# Fitting a minibinder to a DUF3168 domain

The site on this DUF3168 domain-containing protein from Hyphomicrobiales posed a mixed chemical problem: nonpolar side chains lay among charged ones, across both strands and helices. A binder had to cover the former without burying the latter unpaired. All structures and binding outcomes here came from prediction, and nothing was measured.

Target sequence: MTLVRDIIARLLELQTVFKTVGGAADFSLIEKRRSGTPAAYVMVADEASGENERVTGRILQRLETDIAVVIVTDNLSGARMGQAADDIEGLKAFVRARLIGFEPSDAAEPVSHISGDLIKAHGGAVWFEDRYSVPTYLEEQP

Starting binder, 63 residues: MRRLTMEEMREERELMKEFKRLLAAGDWDSAQELIKDVAENRRNRTFVYAMFRLFIRELSRRQ

In silico complex, binder last:
Amino acid sequence: MTLVRDIIARLLELQTVFKTVGGAADFSLIEKRRSGTPAAYVMVADEASGENERVTGRILQRLETDIAVVIVTDNLSGARMGQAADDIEGLKAFVRARLIGFEPSDAAEPVSHISGDLIKAHGGAVWFEDRYSVPTYLEEQP
Amino acid sequence: MRRLTMEEMREERELMKEFKRLLAAGDWDSAQELIKDVAENRRNRTFVYAMFRLFIRELSRRQ
């Protein structure tokens, strides 16, 4: 299983608030369709390998993987702007509650939060990125 | 630190050039299709992320 697939599944578990959770290939422009929001898009933002940790034997390296979760919601409701702002804060809280401390099957340590970044708040949509650390190990195969 | 092959480096440069050209032309449909094609190949996941972020920023500037 990939880390991205495990995180998508974690966000889609019963009682999810998202209409769409997927990878970069599931991305679509929301300007034409609003039925797919709130949405989350999960991608690998960065990978960095550490040095081999073994003196002898098969190579073992720590892999530091940063996962981006890009949250998209409509920040314009016909009646209430305050609800749109609350919607993004609620979505951020939902993602963080499901992911912080989650242990994907290949993870060396539980998922932890790195940072949040507002990408865009214009044109009736809010795009926000949360960034998570998911360390794993890479090992030489027999 | 993993190294890309010379061919992989050329492919990424060519793809990014094409993607930037599509964005400059305002051809959002073709740009989106290119992201989907690259993502489905699964060769370089951080490259897909870089394309995605550039796309969102270009949409912001044009709206």
């Amino acid at each position: 299983m990939t880390l991205v697939r495990d995180i998508i599944a974690r966000l889609l578990e019963l009682q999810t608030v998202f209409k769409t959770v997927g990878g970069a290939a599931d991305f679509s422009l929301i300007e034409k369709r609003r039925s797919g929001t709130p949405a989350a898009y999960v991608m690998v933002a960065d990978e960095a390998s550490g040095e081999n940790e073994r003196v002898t034997g098969r190579i073992l390296q720590r892999l530091e993987t940063d996962i981006a979760v890009v949250i998209v919601t409509d920040n314009l409701s016909g009646a209430r702007m305050g609800q749109a702002a609350d919607d993004i804060e609620g979505l951020k809280a939902f993602v963080r509650a499901r992911l912080i401390g989650f242990e994907p099957s290949d993870a060396a340590e539980p998922v932890s939060h790195i940072s949040g970044d507002l990408i865009k708040a214009h044109g009736g949509a809010v795009w926000f990125e949360d960034r998570y650390s998911v360390p794993t190990y890479l090992e030489e195969q027999p | 630190m993993r190294r890309l092959t010379m061919e992989e480096m050329r492919e990424e440069r060519e793809l990014m050039k094409e993607f930037k050209r599509l964005l400059a032309a305002g051809d959002w449909d073709s740009a989106q299709e290119l992201i989907k094609d690259v993502a489905e190949n699964r060769r370089n996941r951080t490259f897909v992320y870089a394309m995605f972020r550039l796309f969102i920023r270009e949409l912001s500037r044009r709206q």

The starting binder met the target mainly through its second and third helices. Each variant was made from the baseline, the best design up to that point, and compared with it.

## 1. K36E

Binder Lys36, in helix 2, lay against target Ala25. Changing it to glutamate made the modelled interaction far weaker, and the variant was dropped. No reliable pose emerged. The charge reversal may have been unfavorable near target Asp26, though no contact demonstrated this.

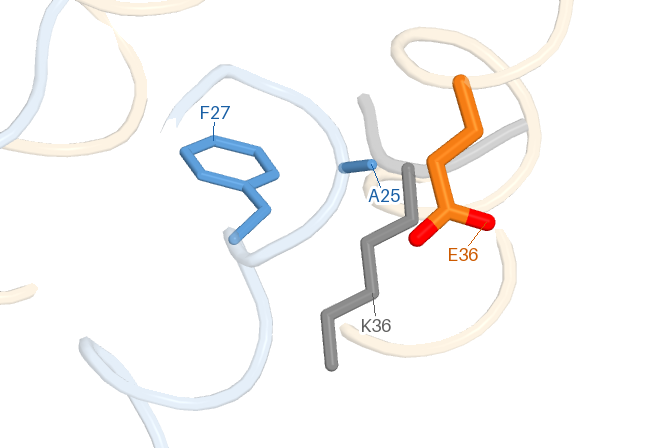
K36E near target Ala25 and Phe27, with the old side chain gray, the new one orange and target residues blue. Only one of the repeated predictions is pictured each time, with dashes for its possible hydrogen bonds; some don't hold up in repeat predictions, and the text doesn't count them.

## 2. R45P

Binder Arg45, in the loop before helix 3, touched target Val44. With proline there, the design ranked higher and became the baseline. Pro45 kept the same contact, so the gain perhaps came from its ring stiffening the entry to the helix.

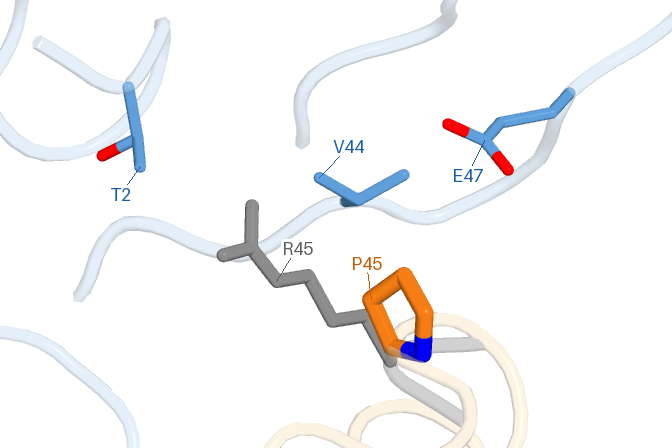
R45P with target Thr2, Val44 and Glu47.

## 3. S60A

Binder Ser60, late in helix 3, rested on target Lys120. Alanine left the ranking about level and was not adopted. It touched the same lysine, suggesting that the hydroxyl had contributed little.

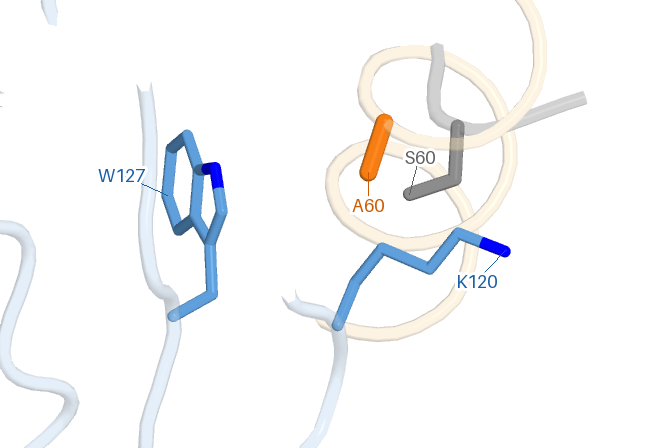
S60A with target Lys120 and Trp127.

## 4. Q63E

The binder's terminal Gln63 touched target His122 and hydrogen-bonded to it through the backbone. The predicted effect of glutamate was negligible, so the baseline stood. Glu63 still touched His122, but lost the hydrogen bond and formed no salt bridge.

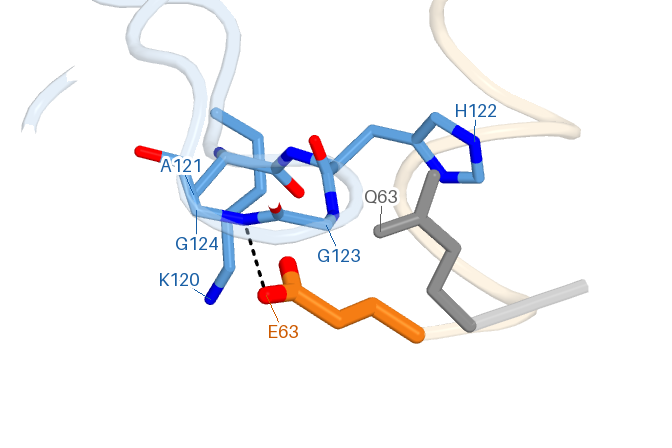
Q63E with target Lys120, Ala121 and His122.

## 5. F52S

Binder Phe52, in helix 3, covered target Phe27, Tyr41, Met43 and Val70. The serine variant was inferior by the score and was discarded. Ser52 reached only Phe27 and Met43, and its small polar side chain probably suited this oily patch poorly.

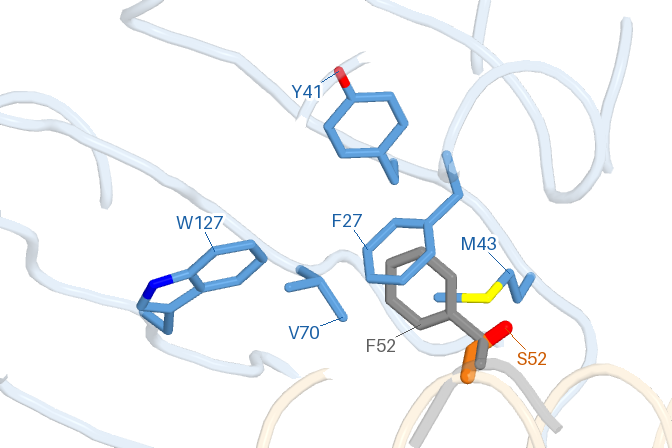
F52S with target Phe27, Tyr41, Met43 and Val70.

## 6. Y49A, F52D, R53A and Q63D

In helix 3, binder Tyr49 lay over target Met43, Ala45 and Ala68 and hydrogen-bonded to Glu129. Binder Arg53 touched target Ile119 and formed salt bridges with Asp117 and Glu129. Binder Phe52 and Gln63 met the nonpolar patch and His122, respectively.

The variant was much less likely to bind, by the model, and was rejected. It could not be placed with confidence. Removing both partners of Glu129 while putting an acid on the nonpolar patch was plausibly costly, but the blame could not be divided.

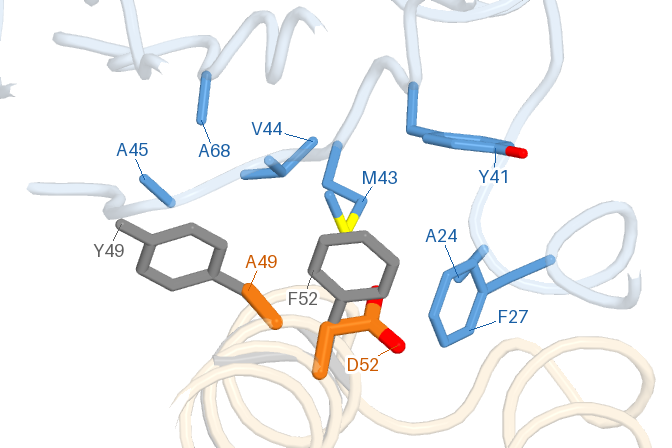
Y49A and F52D laid onto the baseline pose, with target Phe27, Met43, Ala45 and Ala68.

## 7. M1S, I56L, L59R and Q63E

Binder Met1 touched target Leu138 and binder Gln63 touched His122. In helix 3, Ile56 met target Ile119 and Trp127, and Leu59 met Ile30. The modelled interaction got stronger, and all four substitutions entered the baseline.

Ser1 had no lasting contact, while Leu56 added target Phe27. Arg59 formed a salt bridge with target Glu31, and Glu63 with Lys120. These pairings may have helped, although Q63E alone had made no difference earlier.

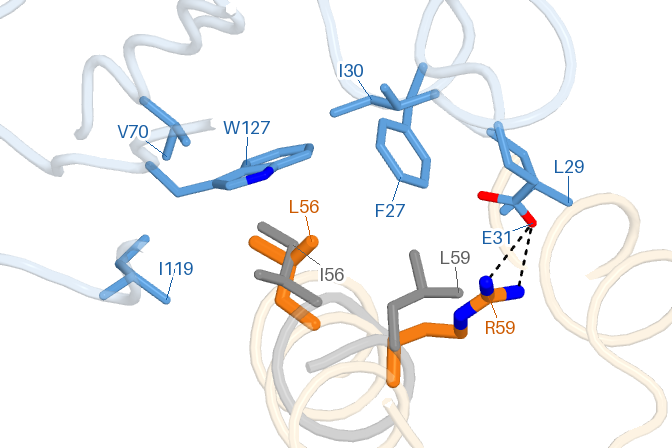
I56L and L59R with target Phe27, Glu31, Ile119 and Trp127.

## 8. K36G

Binder Lys36 still lay against target Ala25. Glycine ranked lower and was not kept. It only grazed target Ala25 and Ser28, so lost packing and glycine's poor helix propensity were both possible causes.

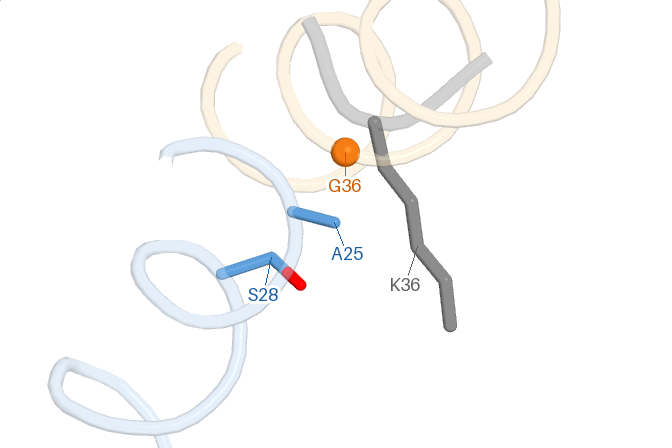
K36G with target Ala25 and Ser28.

## 9. Y49I

Binder Tyr49 spanned target Met43, Ala45 and Ala68 and hydrogen-bonded to Glu129. The predicted effect of isoleucine was strongly negative, and tyrosine stayed. The model found no dependable binding arrangement. Nonpolar character was apparently insufficient without the flat ring, the hydroxyl or both.

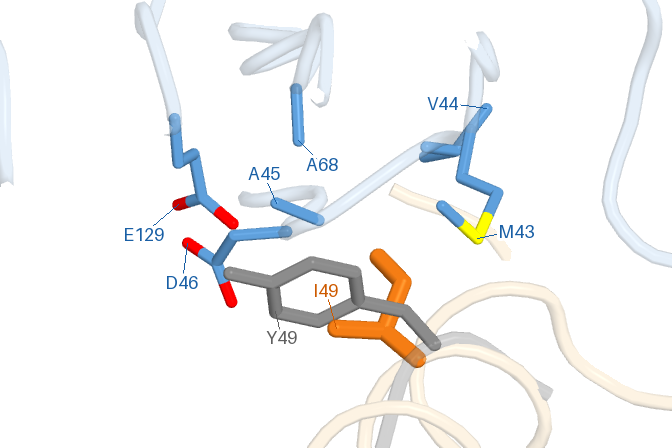
Y49I laid onto the baseline pose, with target Met43, Ala45, Ala68 and Glu129.

## 10. V48A

Binder Val48, in helix 3, just brushed target Ala24. The alanine variant was superior by the score and became the baseline. Ala48 was equally peripheral, but binder Thr46 gained contact with target Val44. A smaller, helix-favoring residue may have let this segment settle closer.

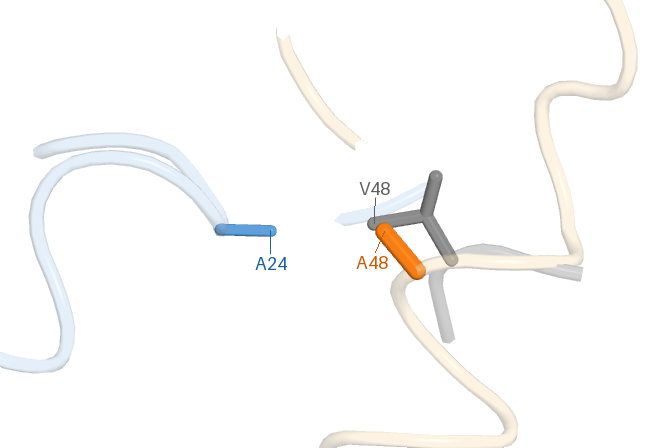
V48A with target Ala24.

## 11. R13A, Q32L and F52V

Binder Arg13, in helix 1, had no persistent target contact. Gln32, in helix 2, touched target Phe27, Ser28 and Glu31, while binder Phe52 covered Phe27, Met43 and Val70. The variant was more likely to bind, by the model, and all three substitutions were carried forward.

Ala13 stayed clear of the target, Leu32 added target Ile30, and Val52 gave up Val70. Binder Arg59 gained target Trp127, binder Lys36 shifted from Ala25 to Ser28, and binder Asp29 came near the like-charged Glu31. Leucine's extra packing possibly helped. Valine kept fewer contacts than phenylalanine but, unlike serine, remained nonpolar.

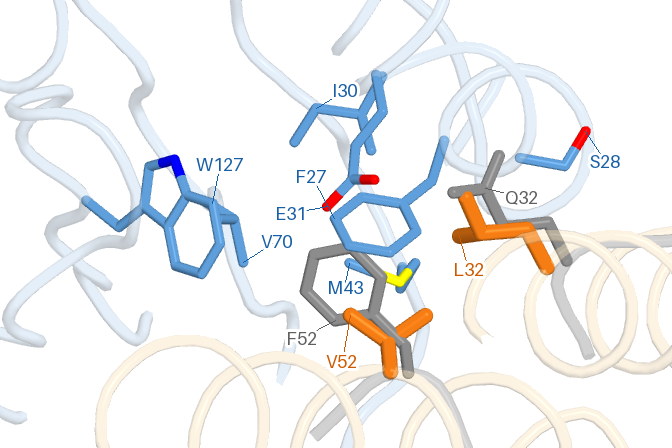
Q32L and F52V with target Phe27, Ile30, Glu31 and Met43.

## 12. E12S, E33A and K36G

Binder Glu12 in helix 1 and Glu33 in helix 2 had no steady partners on the target, while Lys36 touched target Ser28. The modelled interaction got weaker, leaving the baseline in place.

Ser12 and Ala33 made no lasting contacts, and Gly36 hardly reached Ser28. Binder Glu40 lost target Ala25, although binder Ile35, Leu56 and Ser60 gained contacts. K36G was the likeliest cause, having also ranked lower alone.

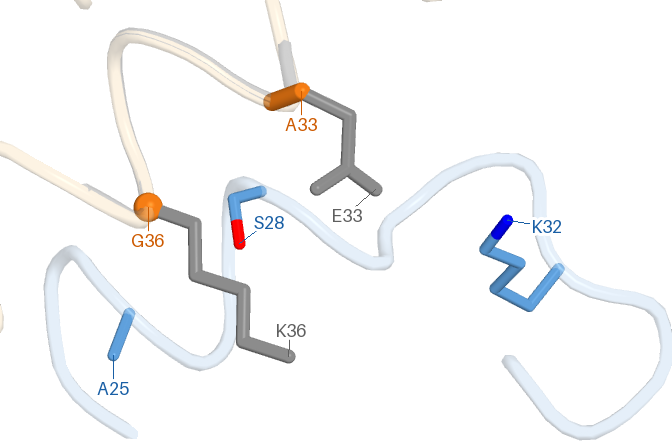
K36G and E33A with target Ala25, Ser28 and Lys32.

## 13. A39F, V52I, L56W and S60Q

Binder Ala39, in helix 2, sat against target Ala24 and Ala25. Along helix 3, Val52 touched target Phe27 and Met43, Leu56 touched Phe27, Ile119 and Trp127, and Ser60 touched Lys120. This variant ranked far lower and was abandoned.

No trustworthy pose was obtained. Every substitution added bulk at an existing contact, suggesting overcrowding, though no single culprit was identifiable.

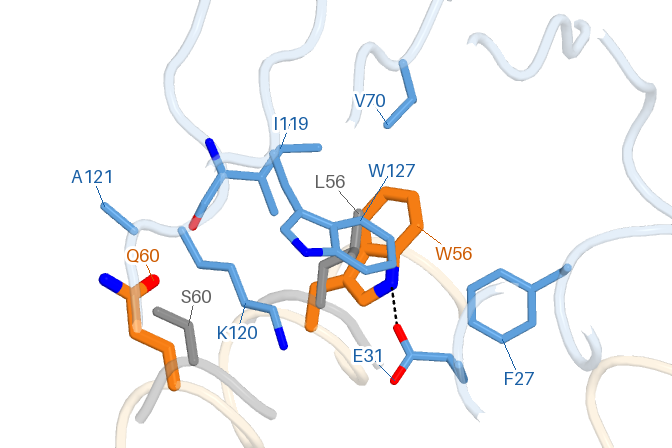
L56W and S60Q with target Phe27, Ile119, Lys120 and Trp127.

## 14. E33A, L56M, R57D and S60A

Binder Glu33 and Arg57, the latter in helix 3, lacked steady target contacts. Binder Leu56 met target Phe27, Ile119 and Trp127, and binder Ser60 met Lys120. The predicted effect was positive, making this variant the baseline.

Ala33 remained out of contact and Asp57 grazed target Ile119. Met56 added target Val70, while Ala60 added Ile119 and a backbone hydrogen bond to His122. Binder Glu63 regained its Lys120 salt bridge, but binder Ile35, Lys36 and Glu40 lost contacts. Flexible methionine may have fitted the patch better, although its effect was not isolated.

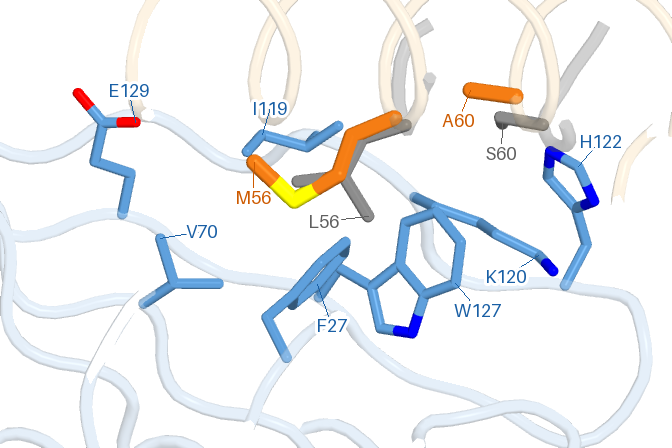
L56M and S60A with target Phe27, Val70, Ile119, His122 and Trp127.

## 15. E40Q, M56K and A60W

Binder Glu40, in helix 2, skimmed target Ala25. Binder Met56 covered target Phe27, Val70, Ile119 and Trp127, and binder Ala60 met Ile119, Lys120 and His122. The variant was far inferior by the score and was set aside.

Gln40 settled against Ala25, but Lys56 lost Phe27 and Val70, and Trp60 kept only Lys120. Binder Arg53 lost target Asp117 and Ile119, and binder Arg59 lost Trp127. Charge on the nonpolar patch and bulk at position 60 may together have displaced helix 3.

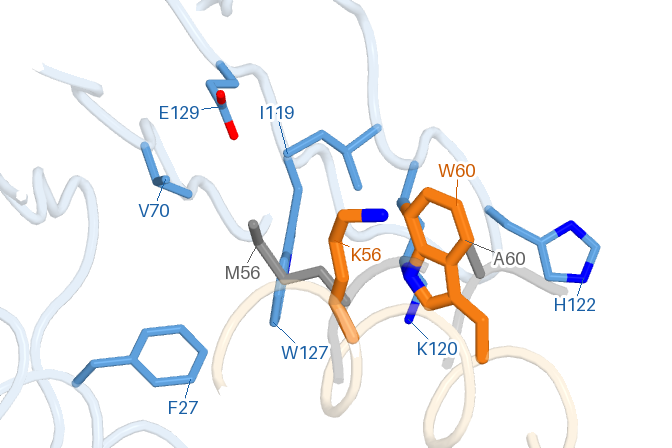
M56K and A60W with target Phe27, Val70, Ile119, Lys120 and Trp127.

## 16. F55Y

Binder Phe55, in helix 3, lay against target Phe27. Tyrosine ranked about equally and was not retained. It kept Phe27 and hydrogen-bonded to target Glu31, which was no longer close to binder Asp29. The new bond perhaps only repaid the cost of displacing water.

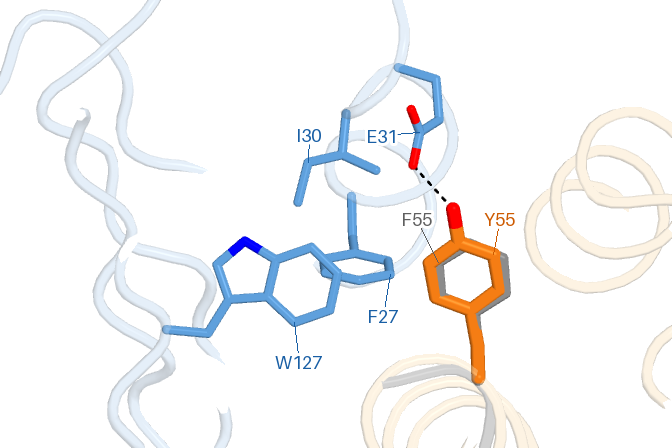
F55Y with target Phe27 and Glu31.

## The best design

Variant 14 was the best overall, ranking far above the start with a confidently predicted interface. It carried M1S, R13A, Q32L, E33A, R45P, V48A, F52V, I56M, R57D, L59R, S60A and Q63E.

Final binder: SRRLTMEEMREEAELMKEFKRLLAAGDWDSALALIKDVAENRRNPTFAYAMVRLFMDERARRE

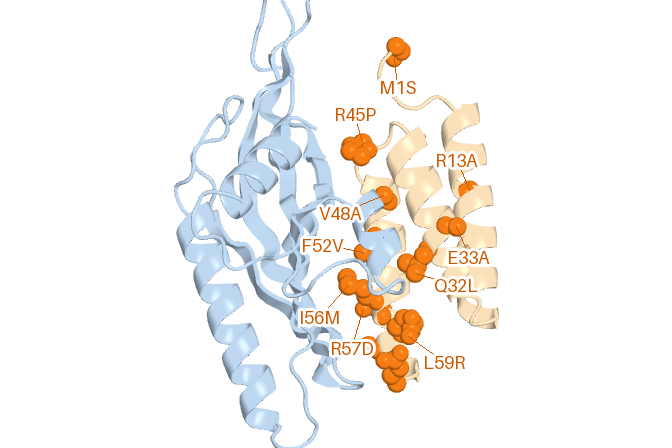
The final complex, with the target pale blue, the binder pale orange and side chains differing from the start as orange spheres.

## What the predictions favored

Binder helix 3 carried most of the interface. The predictions favored Tyr49 over target Met43, Ala45 and Ala68, with its hydroxyl on Glu129. Nonpolar residues at binder positions 32, 52, 55 and 56 covered the patch around target Phe27, with tyrosine tolerated at 55. Around them, binder Arg53 paired with target Asp117 and Glu129, Arg59 with Glu31, and Glu63 with Lys120.

Single substitutions supported proline at binder position 45, alanine at 48, and keeping Lys36 and Tyr49. They argued against glutamate or glycine at 36, isoleucine at 49 and serine at 52. With less certainty, because the evidence came from combined substitutions, the predictions favored small residues at 39 and 60, and disfavored charge at 52 or 56 and tryptophan at 56.